# Mutating a nanobody against a Microbacteriaceae acyl carrier protein

Target acyl carrier protein: MADRAQFLSFLEEILEAPGGSVAFESDLEELGWDSLSDLGFIAGVDERFGKTVDPERLAESETPNDLYTLVFG

Starting nanobody, numbered sequentially along the chain: QVQLQESGGGLVQAGGSLRLSCAASGRTARIHAMGWFRQAPGKEREFVAAIRIITGSTNYADSVKGRFTISRDNAKNTVYLQMNSLKPEDTAVYYCAADLTVSPDLVFKYWGQGTQVTVSS

The two are predicted to dock like this:
């Protein structure tokens, strides 16, 4: 189970964004999340959390909260 | 929220060439693949070609291999279908499609309106 802060830090690494710049309510599109980010997310979730991401649910995600719920919800 | 607009269709003599274009707009940053399908009157829609955006990997239906080439413009959300050595059996409405999922199997959920290609003998 991942700490919420740890999860946001992971997303910041994917985006190459400053610490504290990503919140659970943020808009992934405004953060610059793209198809390469999707690939990095799937690979990183498998590597760090040992979980498999459903690609169709990932495609529907709009916020970091959606991403967290997709993995841990 | 991806919109797809095809262009370049028309009437051409057998043996001729056409180049179709498909422009994507809206939330295009997460498109993972784009492709072309076609449907002749009274037939089921069939796969023609696809390109995966990140890798550039391409796939073709056996019926068009060596004659058709799918490509993309890296600076634009546009894919092309270069159709050479056209035959009357290539006559169909050609549809552009987009896949926004990261999956080994392509899942095309977004579609354009289609552009008519007519190949006369």
């Amino acid at each position: 189970m991942a700490d919420r802060a740890q999860f946001l830090s992971f997303l910041e690494e994917i985006l190459e964004a400053p610490g504290g710049s990503v919140a659970f309510e943020s808009d992934l599109e405004e953060l610059g999340w793209d198809s390469l980010s999707d690939l990095g997310f799937i690979a990183g979730v498998d590597e760090r959390f040992g979980k498999t991401v459903d690609p169709e649910r990932l495609a529907e995600s709009e916020t970091p909260n959606d991403l967290y719920t997709l993995v841990f919800g | 929220q991806v919109q797809l607009q095809e262009s370049g269709g028309g009437l051409v003599q057998a043996g001729g060439s056409l180049r179709l274009s498909c422009a994507a707009s809206g939330r295009t940053a997460r498109i993972h693949a784009m492709g072309w399908f076609r449907q002749a009157p009274g037939k089921e829609r069939e796969f023609v070609a696809a390109i995966r955006i990140i890798t550039g990997s391409t796939n073709y239906a056996d019926s068009v291999k060596g004659r058709f080439t799918i490509s993309r413009d890296n600076a634009k959300n546009t894919v092309y279908l270069q159709m050479n050595s056209l035959k009357p059996e290539d006559t169909a409405v050609y549809y552009c499609a987009a896949d926004l999922t990261v999956s080994p199997d392509l899942v095309f959920k977004y579609w354009g309106q289609g552009t008519q290609v007519t190949v006369s003998s």

All structures and outcomes here are computational predictions, and none has been confirmed by experiment.

## Design 1: R30→H + I31→L

With R30→H + I31→L in CDR1, the nanobody underperforms the starting sequence, our initial template, by a wide margin in silico. In the template, R30 lies against target W33 and D34, forms a salt bridge with D38, and hydrogen-bonds to the backbone of L58 and S61 and to the S61 side chain. Nanobody I31 only grazes target S35. The mutant cannot be placed reliably on the target. Histidine is shorter than arginine and mostly uncharged, so it probably cannot sustain this network, although I31→L may also contribute.

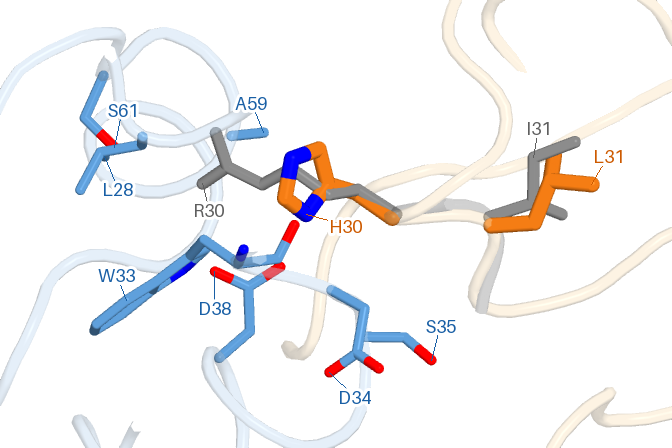
R30→H + I31→L laid onto the template's pose near target W33, D34, D38 and S61, with old side chains gray, new ones orange and target residues blue. Throughout, dashed lines are the polar contacts of just the one model drawn; some don't hold up in repeat predictions, and the text doesn't count them.

## Design 2: S103→T

The CDR3 mutation S103→T performs on a par with the template in silico. Serine rests against target P55, and threonine does the same. The added methyl group finds no new partner, and the template keeps its serine.

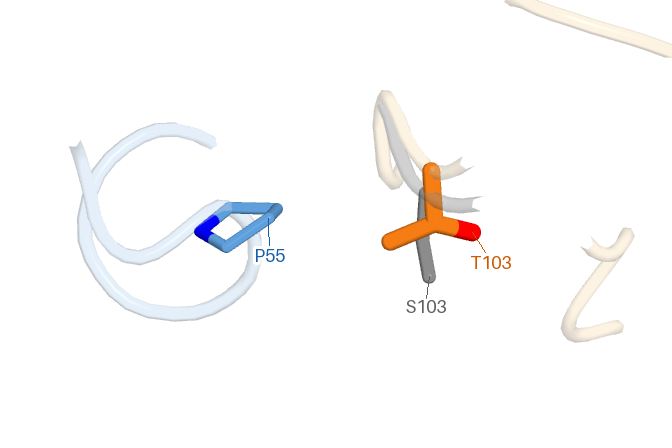
S103→T beside target P55.

## Design 3: I54→H + L100→W

Combining I54→H in CDR2 with L100→W in CDR3 gives a design that underperforms in silico. Nanobody I54 covers S35, L36 and L39 on a target helix. Histidine adds a hydrogen bond to S35 and still meets L36, but loses L39. At position 100, tryptophan only brushes target A59, as leucine did. Nanobody R30 also loses its hydrogen bond to the target S61 side chain. Poorer coverage of the leucine patch may be the cost, but the two mutations cannot be judged separately.

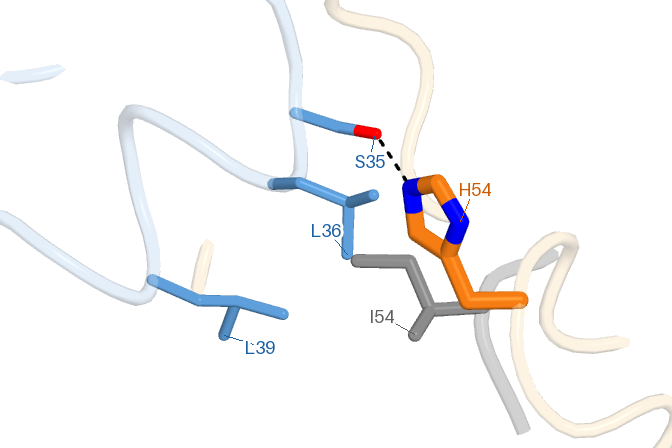
I54→H beside target S35, L36 and L39.

## Design 4: R30→N

On its own, R30→N severely underperforms the template in silico, and no dependable binding pose emerges. This time the loss can be assigned to nanobody position 30. Asparagine can donate hydrogen bonds, but it has no positive charge for target D38 and is probably too short to reach the backbone of L58 and S61.

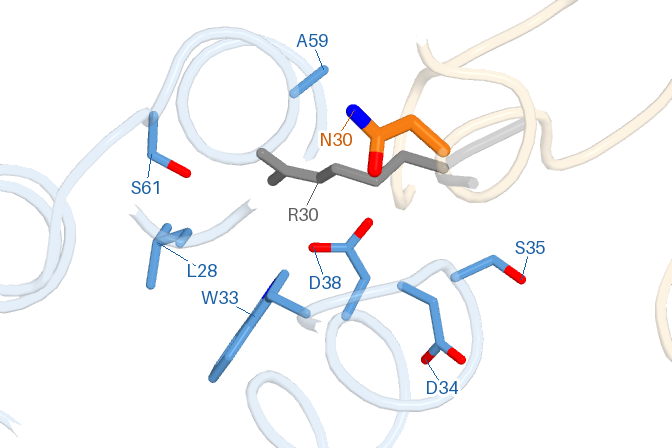
R30→N laid onto the template's pose near target W33, D34, D38 and S61.

## Design 5: R27→A

The R27→A mutant of CDR1 underperforms in silico. Arginine lies against target E29 and forms a salt bridge with it, whereas alanine makes no lasting contact. The hydrogen bond from nanobody R30 to the target S61 side chain disappears as well. R27 therefore seems to supply a useful charge pair and may help steady its loop, so it stays in the template.

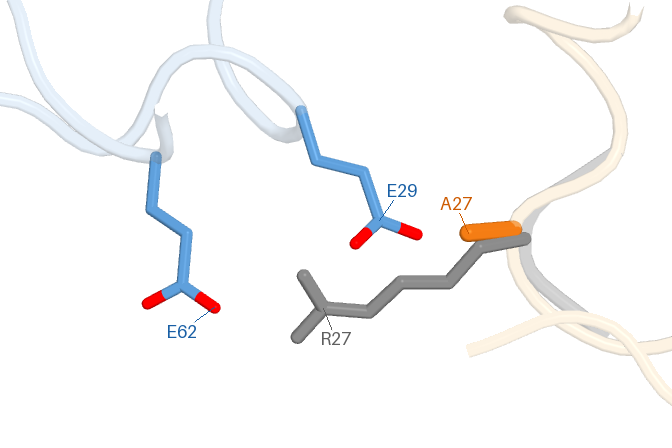
R27→A near target E29 and E62.

## Design 6: R30→K + K109→P

In silico, R30→K + K109→P underperforms the template by a large margin. The R30 network and the salt bridge from K109 in CDR3 to target E56 give way to a complex with no trustworthy pose. Lysine keeps the charge at position 30 but lacks arginine's broad, flat array of hydrogen-bond donors. Proline removes the charge at 109 and constrains the backbone. Either change, or both, could be responsible.

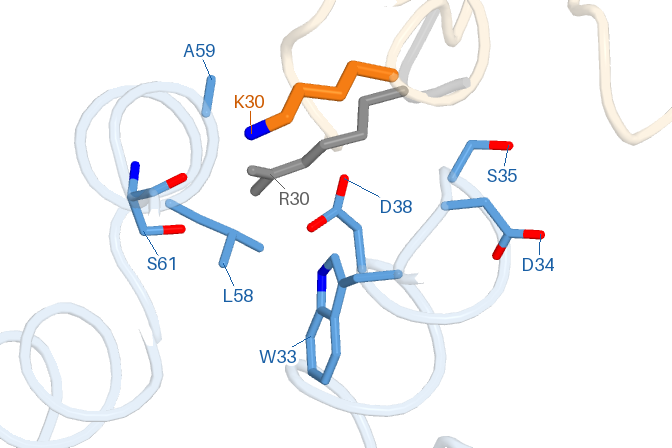
R30→K laid onto the template's pose near target W33, D38, L58 and S61.

## Design 7: L100→Y

The single mutation L100→Y outperforms the template in silico. Tyrosine, like leucine, makes only glancing contact with target A59, so the contacts do not explain the gain. An effect on the shape of CDR3 is one possibility. This design becomes the template.

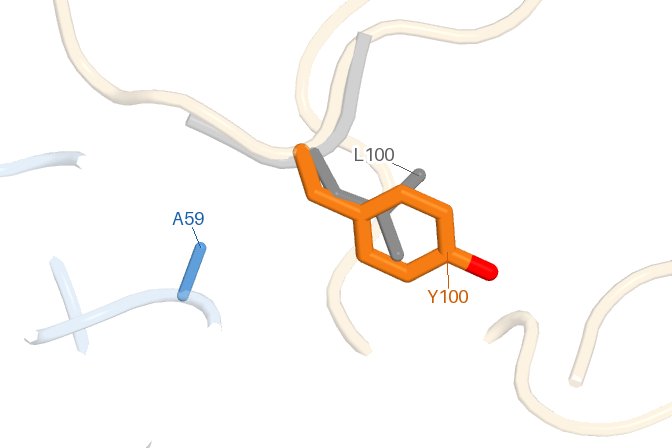
L100→Y near target A59.

## Design 8: D99→T + T101→I

The CDR3 pair D99→T + T101→I outperforms the Y100 template in silico. Nanobody position 99 has no persistent target contact before or after. In this template T101 touches only target P55, while isoleucine extends to E56 too, although nanobody V102 loses contact with target L39. A larger nonpolar side chain may fit better against the proline ring and the glutamate's carbon chain, and removing D99 may ease repulsion from an acidic target. Neither mutation can take sole credit, and both enter the template.

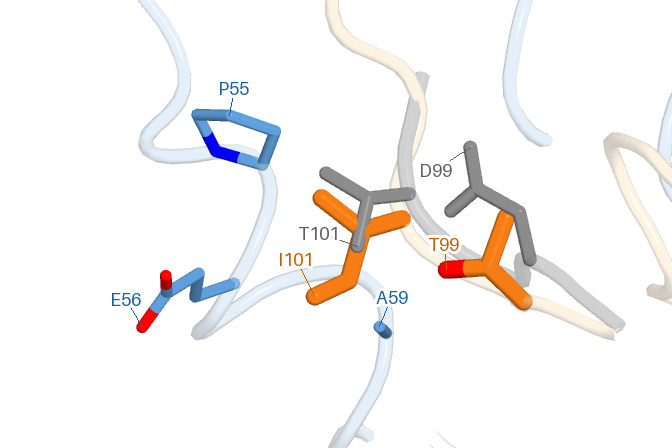
D99→T + T101→I near target P55, E56 and A59.

## Design 9: I54→R + I101→T

Introducing I54→R together with the reversion I101→T yields a design that underperforms in silico. Arginine still meets target L36 and L39 but loses S35. The restored threonine touches target P55 and E56 and adds a hydrogen bond to E56, yet this does not rescue the design. Both mutations replace isoleucine with something more polar, so less favorable nonpolar packing at either site is a plausible cause.

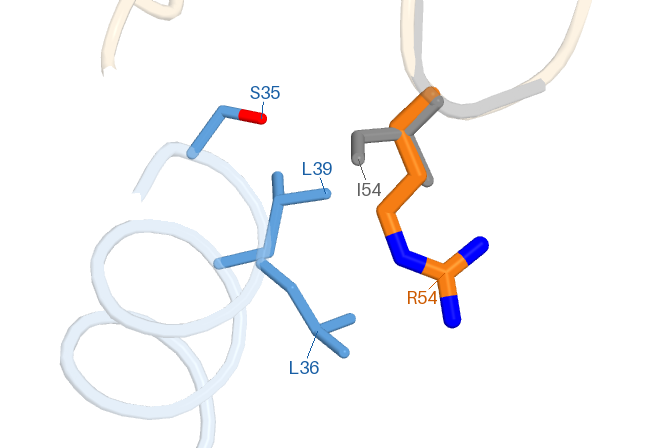
I54→R beside target S35, L36 and L39.

## Design 10: S103→T

Applied to the current template, S103→T again makes no appreciable difference in silico. Here S103 has no stable contact with the target, and threonine regains one with P55. That contact appears to add little, and the mutation is not carried forward.

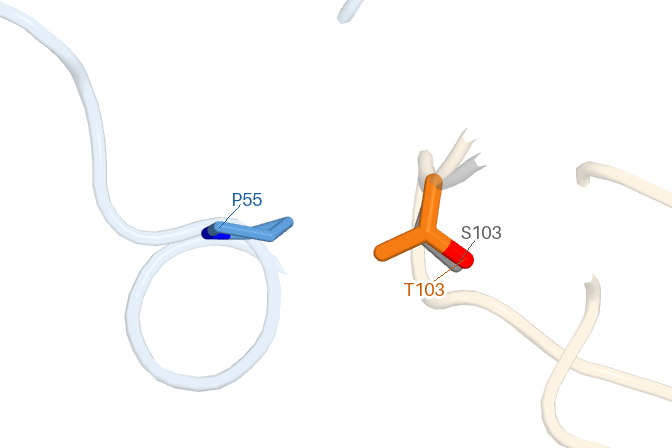
S103→T next to target P55.

## Design 11: R30→K + I54→T

The double mutant R30→K + I54→T heavily underperforms the template in silico. Lysine preserves much of arginine's role: it lies against target W33 and D34, pairs with D38 and hydrogen-bonds to the backbone of L58 and S61. It misses the S61 side chain, however. Threonine at 54 keeps target L36 and L39 but loses S35, which gains a backbone hydrogen bond from nanobody I31. Similar contacts need not be equally favorable, and lysine may fill the site less well than arginine, though I54→T could share the blame.

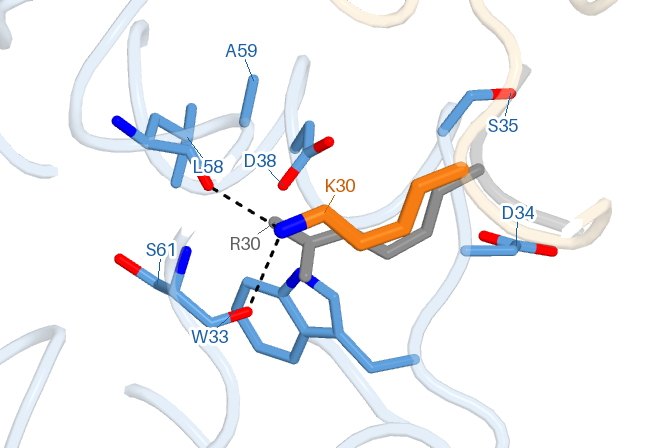
R30→K among target W33, D34, D38, L58 and S61.

## Design 12: P104→I

With P104→I in CDR3, the design roughly matches the template in silico. Neither residue makes sustained contact with the target, so the new nonpolar side chain has nothing there to cover. The loop seems to tolerate losing its proline, but the template retains it.

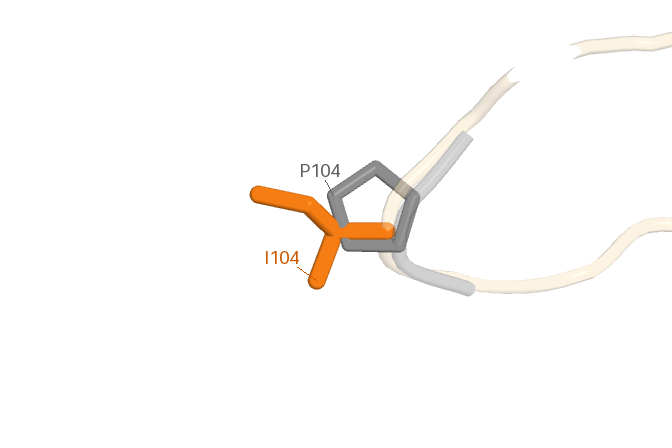
P104→I, with no target residue close enough to be drawn.

## Design 13: R30→Y + V102→G

Pairing R30→Y with V102→G produces a design that drastically underperforms in silico. Its position on the target is uncertain. Tyrosine cannot form the salt bridge with target D38, and glycine removes the side chain with which V102 contacts target I42. The result fits the earlier losses at nanobody position 30 and so says little about V102 alone.

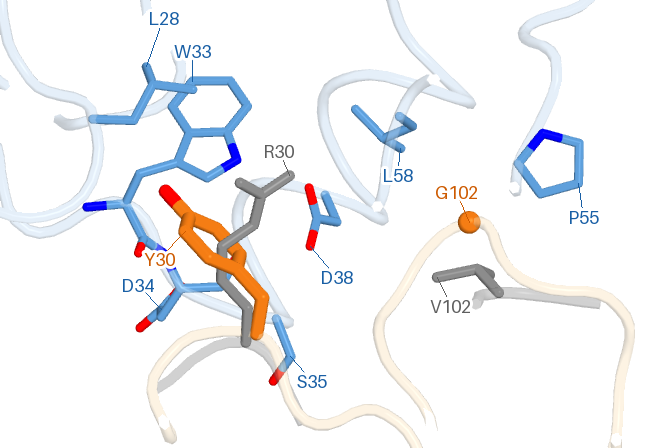
R30→Y + V102→G laid onto the template's pose near target W33, D38, P55 and L58.

## Design 14: R30→T

The R30→T mutant underperforms sharply in silico. As with asparagine, this one change leaves the nanobody without a credible pose. A short, neutral side chain presumably cannot span the site from target W33 and D38 to L58 and S61, even with a hydroxyl group to offer.

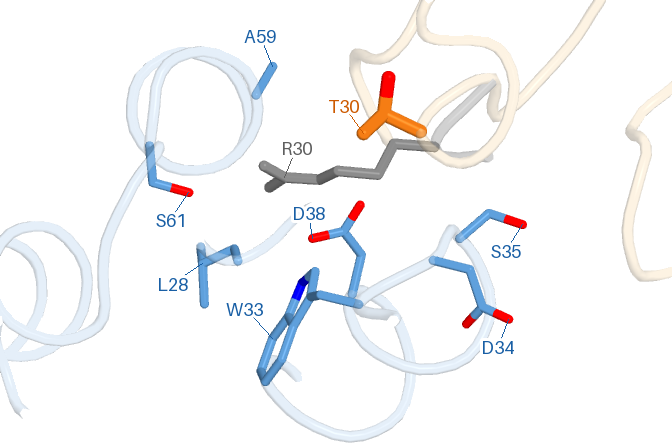
R30→T laid onto the template's pose near target W33, D34, D38 and S61.

## Design 15: R27→F + A29→G

Mutating CDR1 with R27→F + A29→G makes the design underperform greatly in silico. In the template, R27 pairs with target E29, while A29 rests on target D34 and forms a backbone-to-backbone hydrogen bond with S35. The mutant has no well-defined pose, even though R30 is still present. Phenylalanine cannot form the salt bridge, and glycine may loosen the backbone next to R30. Their separate effects are unknown.

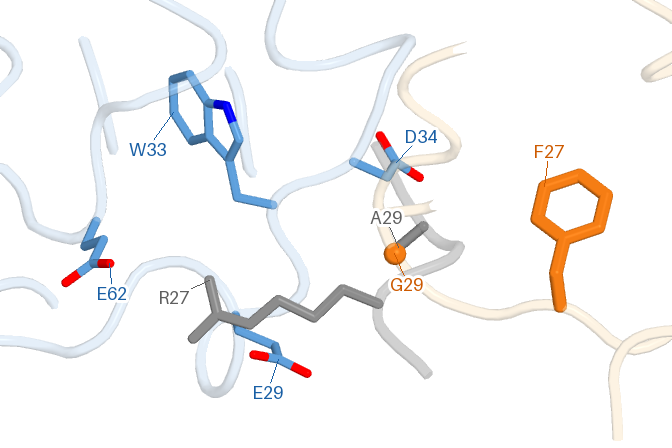
R27→F + A29→G near target E29, W33, D34 and E62.

## Design 16: I54→E + D105→E

The design carrying I54→E + D105→E outperforms the template in silico. Glutamate at 54 keeps all of isoleucine's partners, target S35, L36 and L39, and adds a hydrogen bond to S35. Position 105 in CDR3 has no regular target contact with either acid, and nanobody V102 recovers its contact with target L39.

Glutamate's carbon chain may cover the leucines while its polar end serves the serine. Histidine, arginine and threonine at 54 each gave up part of this patch. That comparison is only suggestive, since all came with a second mutation, and D105→E may contribute here. Both mutations are kept.

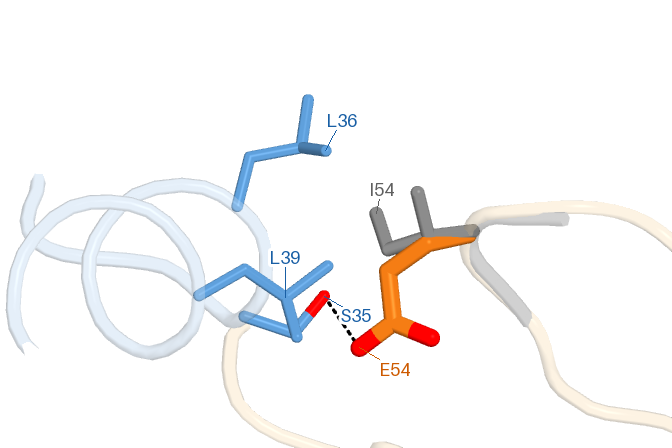
I54→E beside target S35, L36 and L39.

## The resulting design and the target's preferences

Design 16 is the best overall. It carries I54→E + D99→T + L100→Y + T101→I + D105→E, far outperforms the starting nanobody in silico, and has a confidently predicted interface.

Final sequence: QVQLQESGGGLVQAGGSLRLSCAASGRTARIHAMGWFRQAPGKEREFVAAIRIETGSTNYADSVKGRFTISRDNAKNTVYLQMNSLKPEDTAVYYCAATYIVSPELVFKYWGQGTQVTVSS

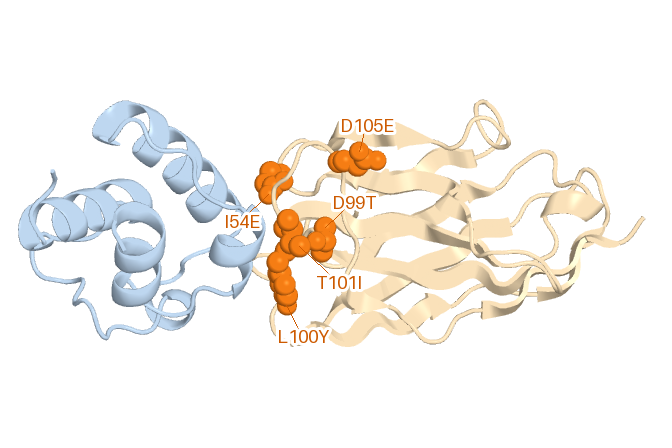
The whole final complex, with the target pale blue, the nanobody pale orange and the side chains that differ from the start as orange spheres.

Above all, the predictions favor arginine at nanobody position 30, where a long, positive side chain pairs with target D38, lies against W33 and D34, and hydrogen-bonds to L58 and S61. Every design that replaces it falls far behind, including those with lysine. Nearby, they favor R27 for its salt bridge with target E29, and retain A29 against target D34 and S35.

At nanobody position 54, the favored designs cover target S35, L36 and L39 together, with isoleucine or, in the best design, a glutamate that also hydrogen-bonds to S35. In CDR3, the best design places nonpolar I101 on target P55 and E56, nonpolar V102 on L39 and I42, and positive K109 opposite E56, although none of these is tested alone. Y100 is favored over leucine for reasons its contacts do not reveal, while the mutations tried at 103 and 104 make little difference.

The predictions argue against replacing R30, removing the charge at nanobody position 27, or accepting a new hydrogen bond at the expense of nonpolar coverage.